User: The target is a bacterial BolA-like protein: MAMREADLRAAITTAFPGAEVTITDLAGDGDHFAAHVVCESFRGMTRVAQHKAVYAALGGRMGGELHALQLTTAIPS

The starting antibody Fv, with heavy (HC) and light (LC) chains each numbered sequentially, is: VH: QVQLQESGPGLVKPSQTLSLTCSFSGFSFSLSVMDVGWIRQPSGKGLEWLAHIDFVGNKDYNPSLKSRLTISKDTSKNQVSLKITSVTAADTAVYFCAHENSIYGAFLYWGQGTLVTVSS VL: DIQMTQSTSSLSASVGDRVTITCRASQSIDNDLNWYQQKPGKAVKLLIYYTNKLQSGVPSRFSGSGSGTDYTLTISSLQQEDFATYFCQQAYSDPLTFGQGTKLEIK

Structure prediction before any mutation:
């Protein structure tokens, strides 16, 4: 079953305590999302490692489409 | 499906600044939710990643070229721009822009490319 | 920087052949490996992402495999439209880097 926006937010905040999470529903149908995740734990990680860590926290539940989730990550300023 | 089109000067003299524009059109997404990269290919050579700008505006550059590169976007015009300063013959290439998937770092949709020649 | 090496720059084959194109990374890239097809006059096309995931609209005769530093693209039965140049690309760390390409030519 595909994740709803609230489930996506909960999975990320559980895996990354204290993270700032912004989620946009790209199509308005609960199927395609953009997420911006800001977390201190990303410090010292490559951009791709940060994205893989977020995706891993979702347990592969975003489905098989290449563009079902768009991510950005950052370190708190 | 998103369509990308590069626009550039065609011919640039050595030491000048090369300016490129990537224009987007499509029915599903706007630039405010798209990651964009620039890739170049010298004649008969491989592909070289230059720069990336993500959908919130964060920028990354190829370190070998970083001092000469500036990437920017204008979401109201659905455009991404790349500038390369102090060009030499080594900058002669076909320049591509492409939509990048942020999870897998794959370039899903590419423009047709625009040839830029650096010659006196 | 992670160097991507496609040791074969040109490969000759006939329609119907099984073709394998290899790509080696200078360090382990944890399956963050994508494959592209380039033909003159056409936009570059993504074929395979994350080692073995087939992009939408790509024929099932294309497949990918590998791990660590060694990756392959396989075309199980070569078609006329498959004569092109093929590039691998690592997505493990910035700068993103490409192999030098393997040109697949008609025998």
């Amino acid at each position: 079953m595909a994740m709803r926006e609230a489930d996506l937010r909960a999975a990320i905040t559980t895996a990354f305590p204290g993270a700032e999470v912004t989620i946009t529903d790209l199509a308005g149908d609960g199927d395609h999302f953009a997420a911006h995740v800001v977390c201190e734990s990303f410090r010292g990680m490559t951009r791709v490692a940060q994205h893989k860590a977020v995706y891993a926290a979702l347990g592969g539940r975003m489905g098989g489409e290449l563009h079902a989730l768009q991510l950005t990550t950052a370190i708190p300023s | 499906q998103v369509q990308l089109q590069e626009s550039g000067p065609g011919l640039v003299k050595p030491s000048q600044t090369l300016s490129l524009t990537c224009s987007f059109s499509g029915f599903s997404f706007s630039l405010s939710v798209m990651d964009v990269g620039w890739i170049r290919q010298p004649s008969g050579k491989g592909l070289e990643w230059l720069a990336h700008i993500d959908f919130v505006g964060n920028k990354d550059y190829n370190p070998s070229l970083k001092s000469r590169l500036t990437i920017s976007k204008d979401t109201s015009k659905n455009q991404v721009s790349l500038k390369i300063t102090s060009v030499t013959a080594a900058d002669t290439a076909v320049y591509f822009c492409a939509h990048e998937n942020s999870i897998y770092g794959a370039f899903l949709y590419w423009g047709q490319g625009t040839l830029v020649t650096v010659s006196s | 920087d992670i160097q991507m090496t496609q040791s074969t720059s040109s490969l000759s084959a006939s329609v119907g052949d099984r073709v394998t194109i290899t790509c080696r990374a200078s360090q382990s890239i944890d399956n963050d490996l994508n494959w592209y097809q380039q033909k003159p006059g056409k936009a570059v096309k993504l074929l395979i992402y994350y080692t073995n995931k087939l992009q939408s609209g790509v024929p099932s005769r294309f497949s990918g495999s590998g791990s660590g530093t060694d990756y392959t693209l396989t075309i199980s039965s070569l078609q006329q439209e498959d004569f092109a140049t093929y590039f691998c690309q690592q997505a493990y760390s910035d700068p993103l880097t490409f192999g030098q390409g393997t040109k697949l030519e008609i025998k």

Model: All structures and binding outcomes discussed here are computed predictions, not measurements.

User: Will the target be bound less tightly after HC Y104->W and LC Y92->M?

Model: No, about equally tightly in the prediction, so the start remains the running best. HC W104 keeps the tyrosine's contact with target L66 and also reaches target K52 and Y55, to no evident benefit. LC 92 only grazes target T46 and V48 either way.

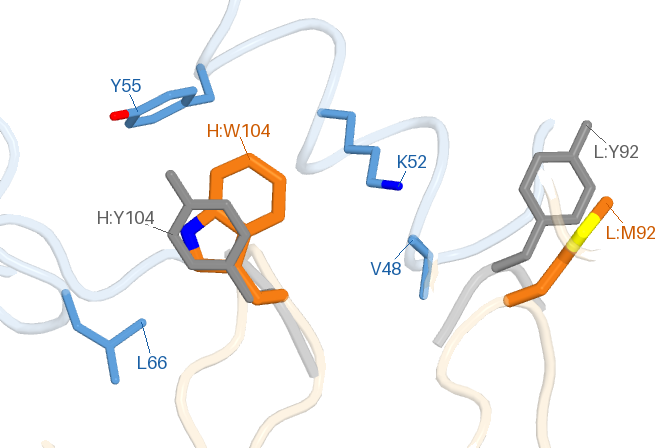
HC Y104->W and LC Y92->M, with old side chains gray, new ones orange, and target V48, K52, Y55 and L66 blue. The close-ups each come from a single predicted structure, whose polar contacts are dashed; the text follows the consensus of the predictions, so the two can differ.

User: Might the HC F55->Y, LC A91->S variant be expected to bind more poorly?

Model: No; predicted binding is similar, and neither mutation is kept. HC Y55 trades packing against target Q70 and L71 for hydrogen bonds to the backbone of target A35 and H36, perhaps an even exchange. LC 91 still just brushes target V48.

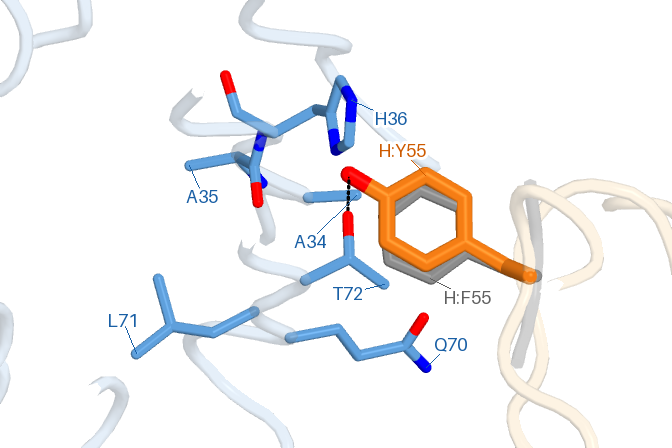
HC F55->Y beside target A35, H36, Q70 and L71.

User: Does the HC N101->T, HC S102->Q variant retain less affinity than the running best?

Model: No, its predicted affinity is about the same, and it is set aside. HC T101 loses the hydrogen bond to target L66's backbone, while HC Q102 preserves the one to target L71's. The binder shifts, shedding some packing against target H36, L71 and T72. The contacts don't explain why this costs so little.

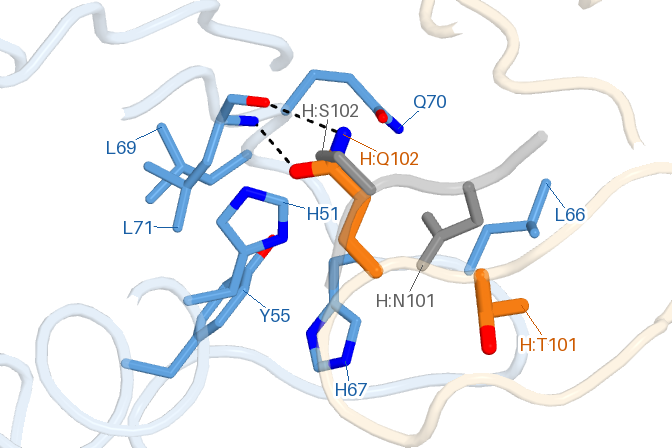
HC N101->T and S102->Q near target H51, L66 and L71.

User: After HC M34->S and LC Y49->V, how well does this binder bind?

Model: Less well, by prediction, so both are dropped. LC Y49 lies against target L66 and hydrogen-bonds to target G64's backbone, which a valine side chain cannot do. HC M34 only skims target Q70. The variant cannot be placed reliably on the target, so the cause is uncertain.

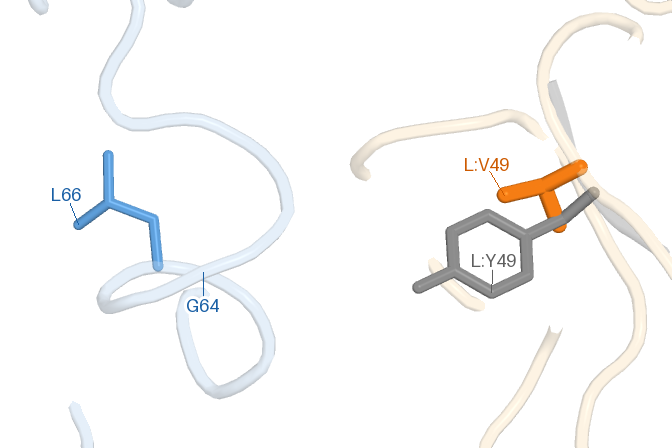
LC Y49->V with target G64 and L66.

User: Is it true that HC V33->Y and HC N58->Q would leave binding unaffected?

Model: No, binding is predicted to rise, and this becomes the running best. HC V33 touches target L26 and forms a backbone hydrogen bond to target Q70; the tyrosine gives up that bond but spreads across target T24, L26 and A34. HC Q58, longer than asparagine, turns a glancing contact into a hydrogen bond with target T73's backbone. Extra reach may help at either position.

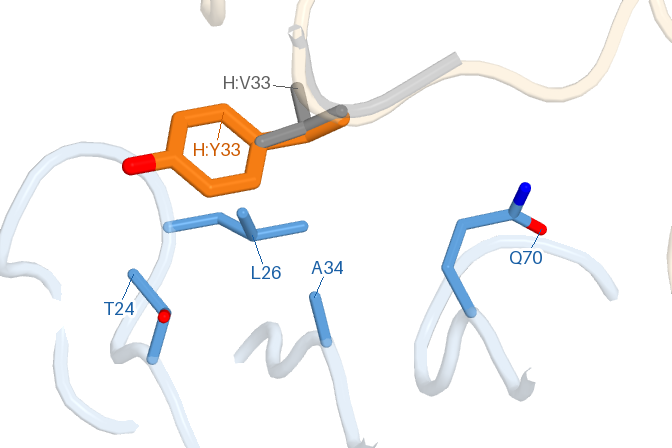
HC V33->Y among target T24, L26, A34 and Q70.

User: With HC H99->L and HC I103->F, does the binder become less sticky toward the target?

Model: Yes, it is predicted to be less sticky, and the running best stands. HC I103 nestles against target Y55, L69 and L71, where a rigid ring may not fit, while HC H99 hardly meets target Q70. With no dependable bound structure for the variant, crowding is only a guess.

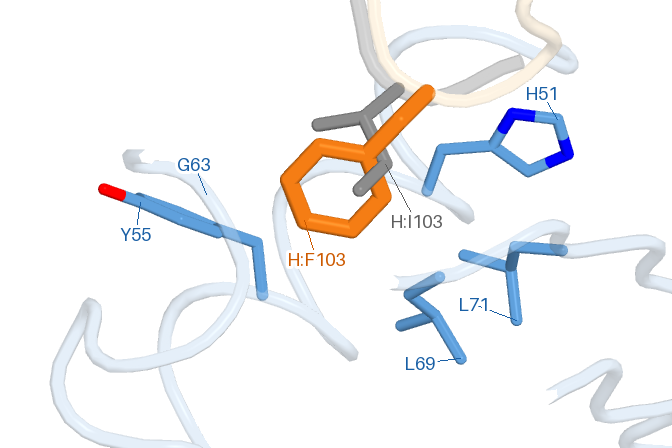
HC I103->F near target Y55, L69 and L71.

User: Will the target be bound less tightly after HC N101->F and HC I103->Q?

Model: No, more tightly in the prediction, and both carry forward. HC F101 leaves target L66 and just brushes target L69, while HC Q103 keeps only the packing against target Y55. Meanwhile HC S102 gains a hydrogen bond to that tyrosine. The loop may settle better, though the mutated residues' own contacts don't explain the gain.

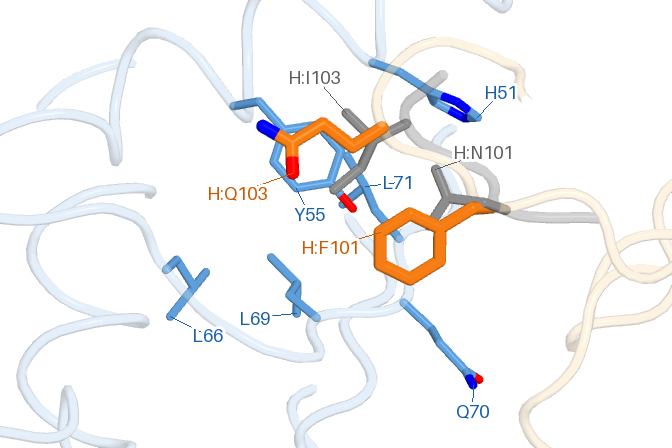
HC N101->F and I103->Q with target Y55, L66, L69 and L71.

User: Might a variant with HC S28->M, Y33->Q and Q58->S be expected to bind more poorly?

Model: Yes, far poorer binding is expected, so it is discarded. HC Q33 holds target L26 but loses target T24 and A34, and the short HC S58 no longer bonds to target T73. HC H52 also slips off target R47, while HC M28 gains only a faint touch of target A27. This again suggests that the HC Y33 and Q58 pair matters.

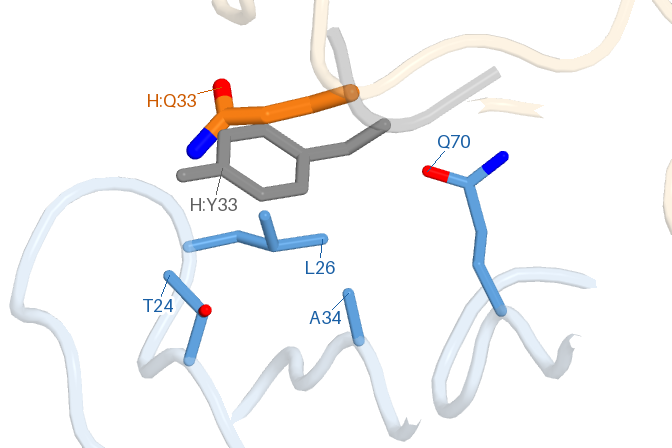
HC Y33->Q beside target T24, L26 and A34.

User: Does the HC F29->H, HC F55->Y variant retain less affinity than the running best?

Model: No, modelled affinity is about the same, and neither is adopted. HC H29 adds target A27 to the existing contact with target L26. HC Y55 again bonds to the backbone of target A35 and H36 while losing target L71, so either ring seems acceptable there.

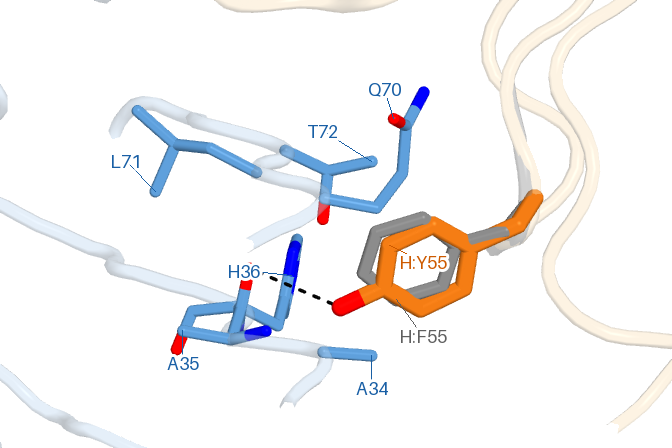
HC F55->Y with target A34, A35, H36 and L71.

User: After HC F29->L, G105->F and A106->D, how well does this binder bind?

Model: Better than before, the prediction says, making this the running best. Neither HC G105 nor A106 has a stable target contact. Now HC F105 rests against target R47, V48 and H51, and HC D106 hydrogen-bonds to target H67. HC S102 also gains a bond to target L69's backbone. These additions plausibly outweigh HC 29 letting go of target L26.

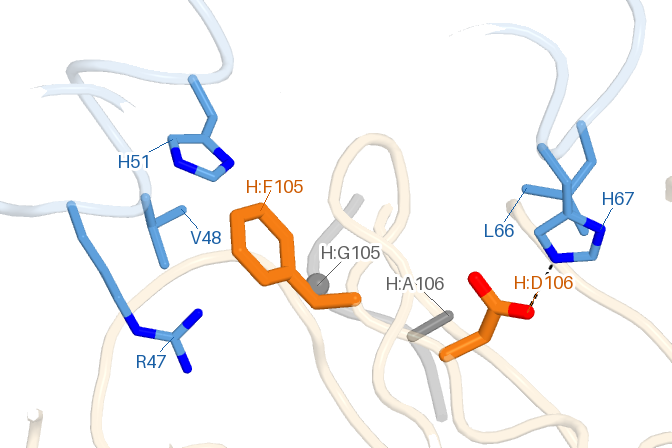
HC G105->F and A106->D facing target R47, V48, H51 and H67.

User: Is it true that HC D54->S, LC D32->W and LC D94->L would leave binding unaffected?

Model: No, predicted binding drops sharply, and none is kept. The salt bridges from LC D32 to target K52 and from LC D94 to target R47 give way to packing against target K52 and V48. HC S54 largely loses target T72. Hydrophobic contact seems a poor substitute for charge pairing here, even with a new backbone hydrogen bond from LC Y92 to target K52.

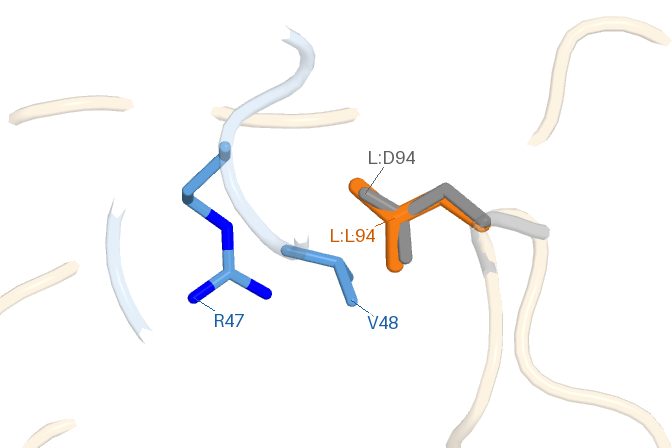
LC D94->L beside target R47 and V48.

User: With HC F105->H and LC L96->V, does the binder become less sticky?

Model: Yes, much less sticky by prediction, so the running best stays. The more polar HC H105 loses the packing against target R47, V48 and H51, and LC V96 loses a slight touch of target R47. HC E100's salt bridge to that arginine and HC S102's bond to target H51 also vanish. New contacts from HC Q58 and Y104 apparently cannot compensate.

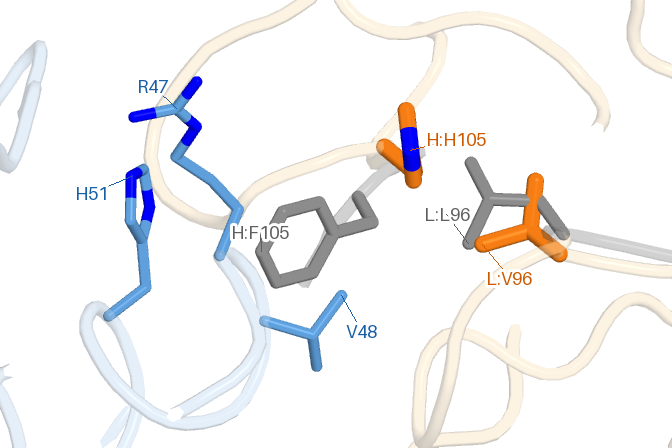
HC F105->H and LC L96->V near target R47, V48 and H51.

User: Will the target be bound less tightly after HC F55->L and HC H99->Y?

Model: Yes, looser binding is predicted, and both are rejected. HC L55 loses target L71, while HC 99 stays marginal at target Q70. Tyrosine at HC 55 loses the same contact harmlessly, so the trouble may lie in knock-on changes: HC Y33 leaves target A34, and HC S102 swaps its bond to target L69 for one to target Q70.

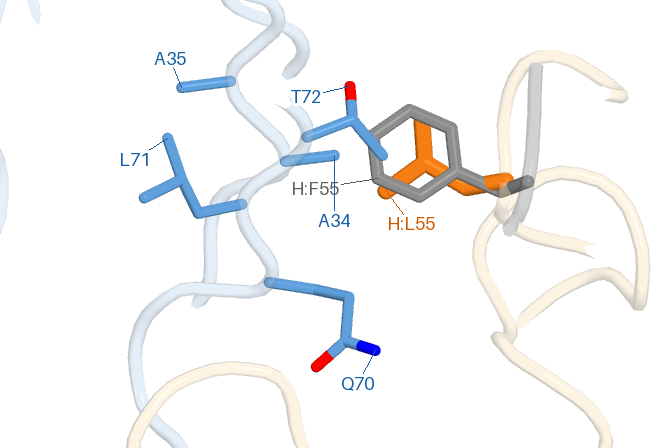
HC F55->L among target A34, Q70, L71 and T72.

User: Might the HC F101->G, LC S56->F variant be expected to bind more poorly?

Model: No; it is expected to bind better and becomes the running best. HC F101, by now resting on target H67, gives way to a glycine that merely grazes target Q70. LC 56 has no lasting target contact either way, and LC Y49 loses target L66. The contacts don't account for the gain, though glycine might relieve loop strain.

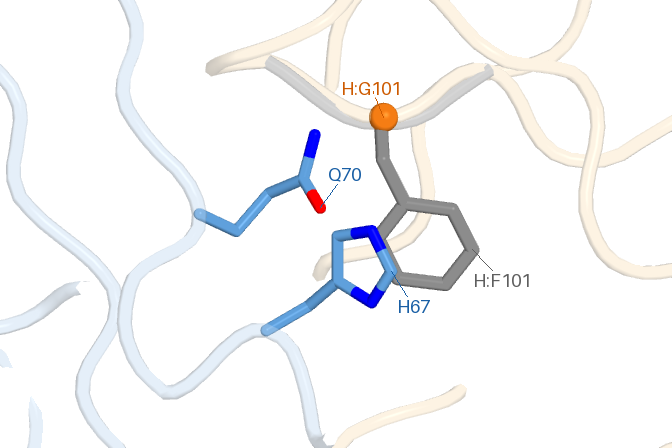
HC F101->G with target H67 and Q70.

User: Does the HC Q103->R, HC F105->L variant retain less affinity than the running best?

Model: Yes, it retains less predicted affinity and is dropped. HC R103 lies against target Y55 as glutamine does, but HC L105 keeps only target V48, losing target R47 and H51. HC Y33 also loses a hydrogen bond it now makes to target T24. Leucine may lack the breadth of the phenyl ring.

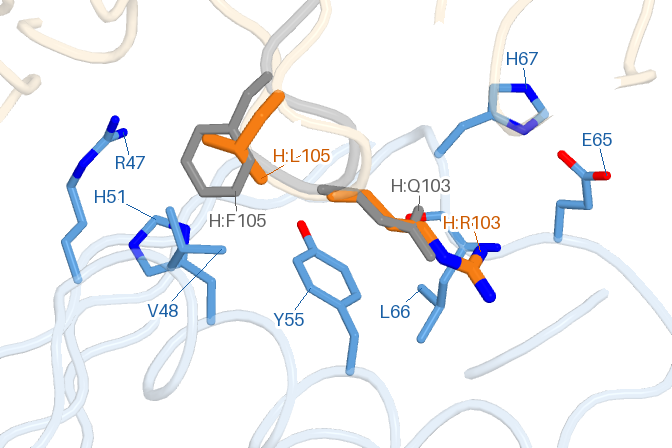
HC Q103->R and F105->L near target R47, V48, H51 and Y55.

User: After HC Y33->V and LC A91->L, how well does this binder bind?

Model: Less well than before, as modelled, so neither stays. Valine at HC 33 keeps target L26 but gives up target A34 and both packing and hydrogen bonding with target T24, the likelier cause. LC L91 only skims target V48 and K52, although LC Y92 gains a backbone hydrogen bond to that lysine.

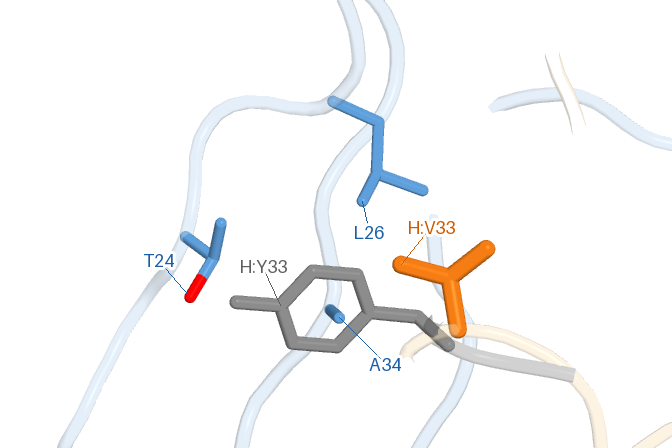
HC Y33->V beside target T24, L26 and A34.

User: Is it true that HC D54->R, HC E100->Q and LC L96->W would leave binding unaffected?

Model: No, predicted binding falls steeply, leaving the running best unchanged. Neutral HC Q100 loses the salt bridge to target R47 and the backbone bond to target Q70. HC R54 moves from target T72 to bond with target L71's backbone, and LC W96 leans on target V48, while HC Y33, D35 and Q58 each lose an interaction. Added bulk and a more positive charge may both suit this site poorly.

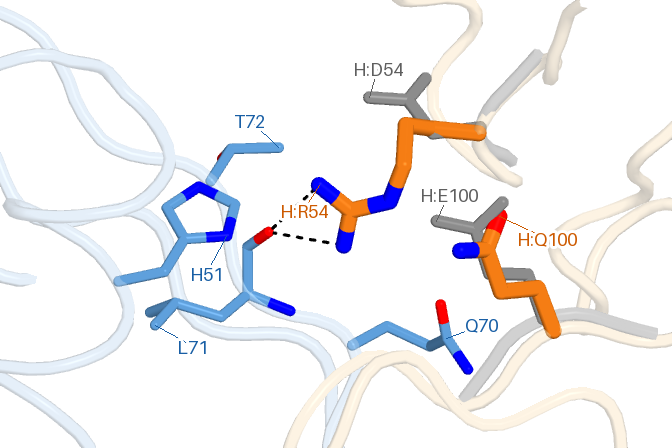
HC D54->R and E100->Q near target Q70, L71 and T72, with the old binder overlaid on the new pose.

User: Which design is best overall?

Model: The one with HC F29->L, V33->Y, N58->Q, N101->G, I103->Q, G105->F and A106->D, plus LC S56->F. It is predicted to bind far better than the start, with a confidently modelled interface.

Its sequence is: VH: QVQLQESGPGLVKPSQTLSLTCSFSGFSLSLSYMDVGWIRQPSGKGLEWLAHIDFVGQKDYNPSLKSRLTISKDTSKNQVSLKITSVTAADTAVYFCAHEGSQYFDFLYWGQGTLVTVSS VL: DIQMTQSTSSLSASVGDRVTITCRASQSIDNDLNWYQQKPGKAVKLLIYYTNKLQFGVPSRFSGSGSGTDYTLTISSLQQEDFATYFCQQAYSDPLTFGQGTKLEIK

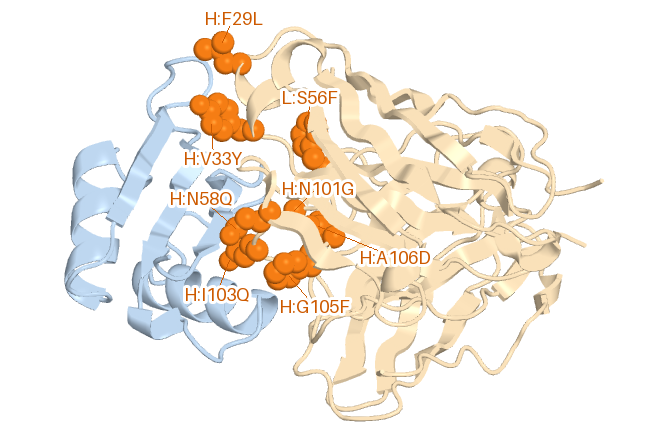
The final complex, with the target pale blue, the binder pale orange and side chains that differ from the start as orange spheres.

User: What does this target want from a binder?

Model: The predictions favor acidic side chains facing its basic ones: LC D32 at target K52, and LC D94, HC D60 and HC E100 around target R47. They also favor broad rings: tyrosine at HC 33 over target T24, L26 and A34, phenylalanine or tyrosine at HC 55 by target A34 and T72, and phenylalanine at HC 105 against target R47, V48 and H51.

Polar residues complete the fit, with HC Q58 and S102 bonding to the target's backbone, HC D106 to target H67, and HC Q103 resting on target Y55. HC 101 appears to need no side chain.

Because the mutations come in groups, individual roles remain inferences. Still, the predictions argue against neutralizing the salt-bridging acids, shrinking the rings at HC 33, 55 and 105, or putting phenylalanine at HC 103.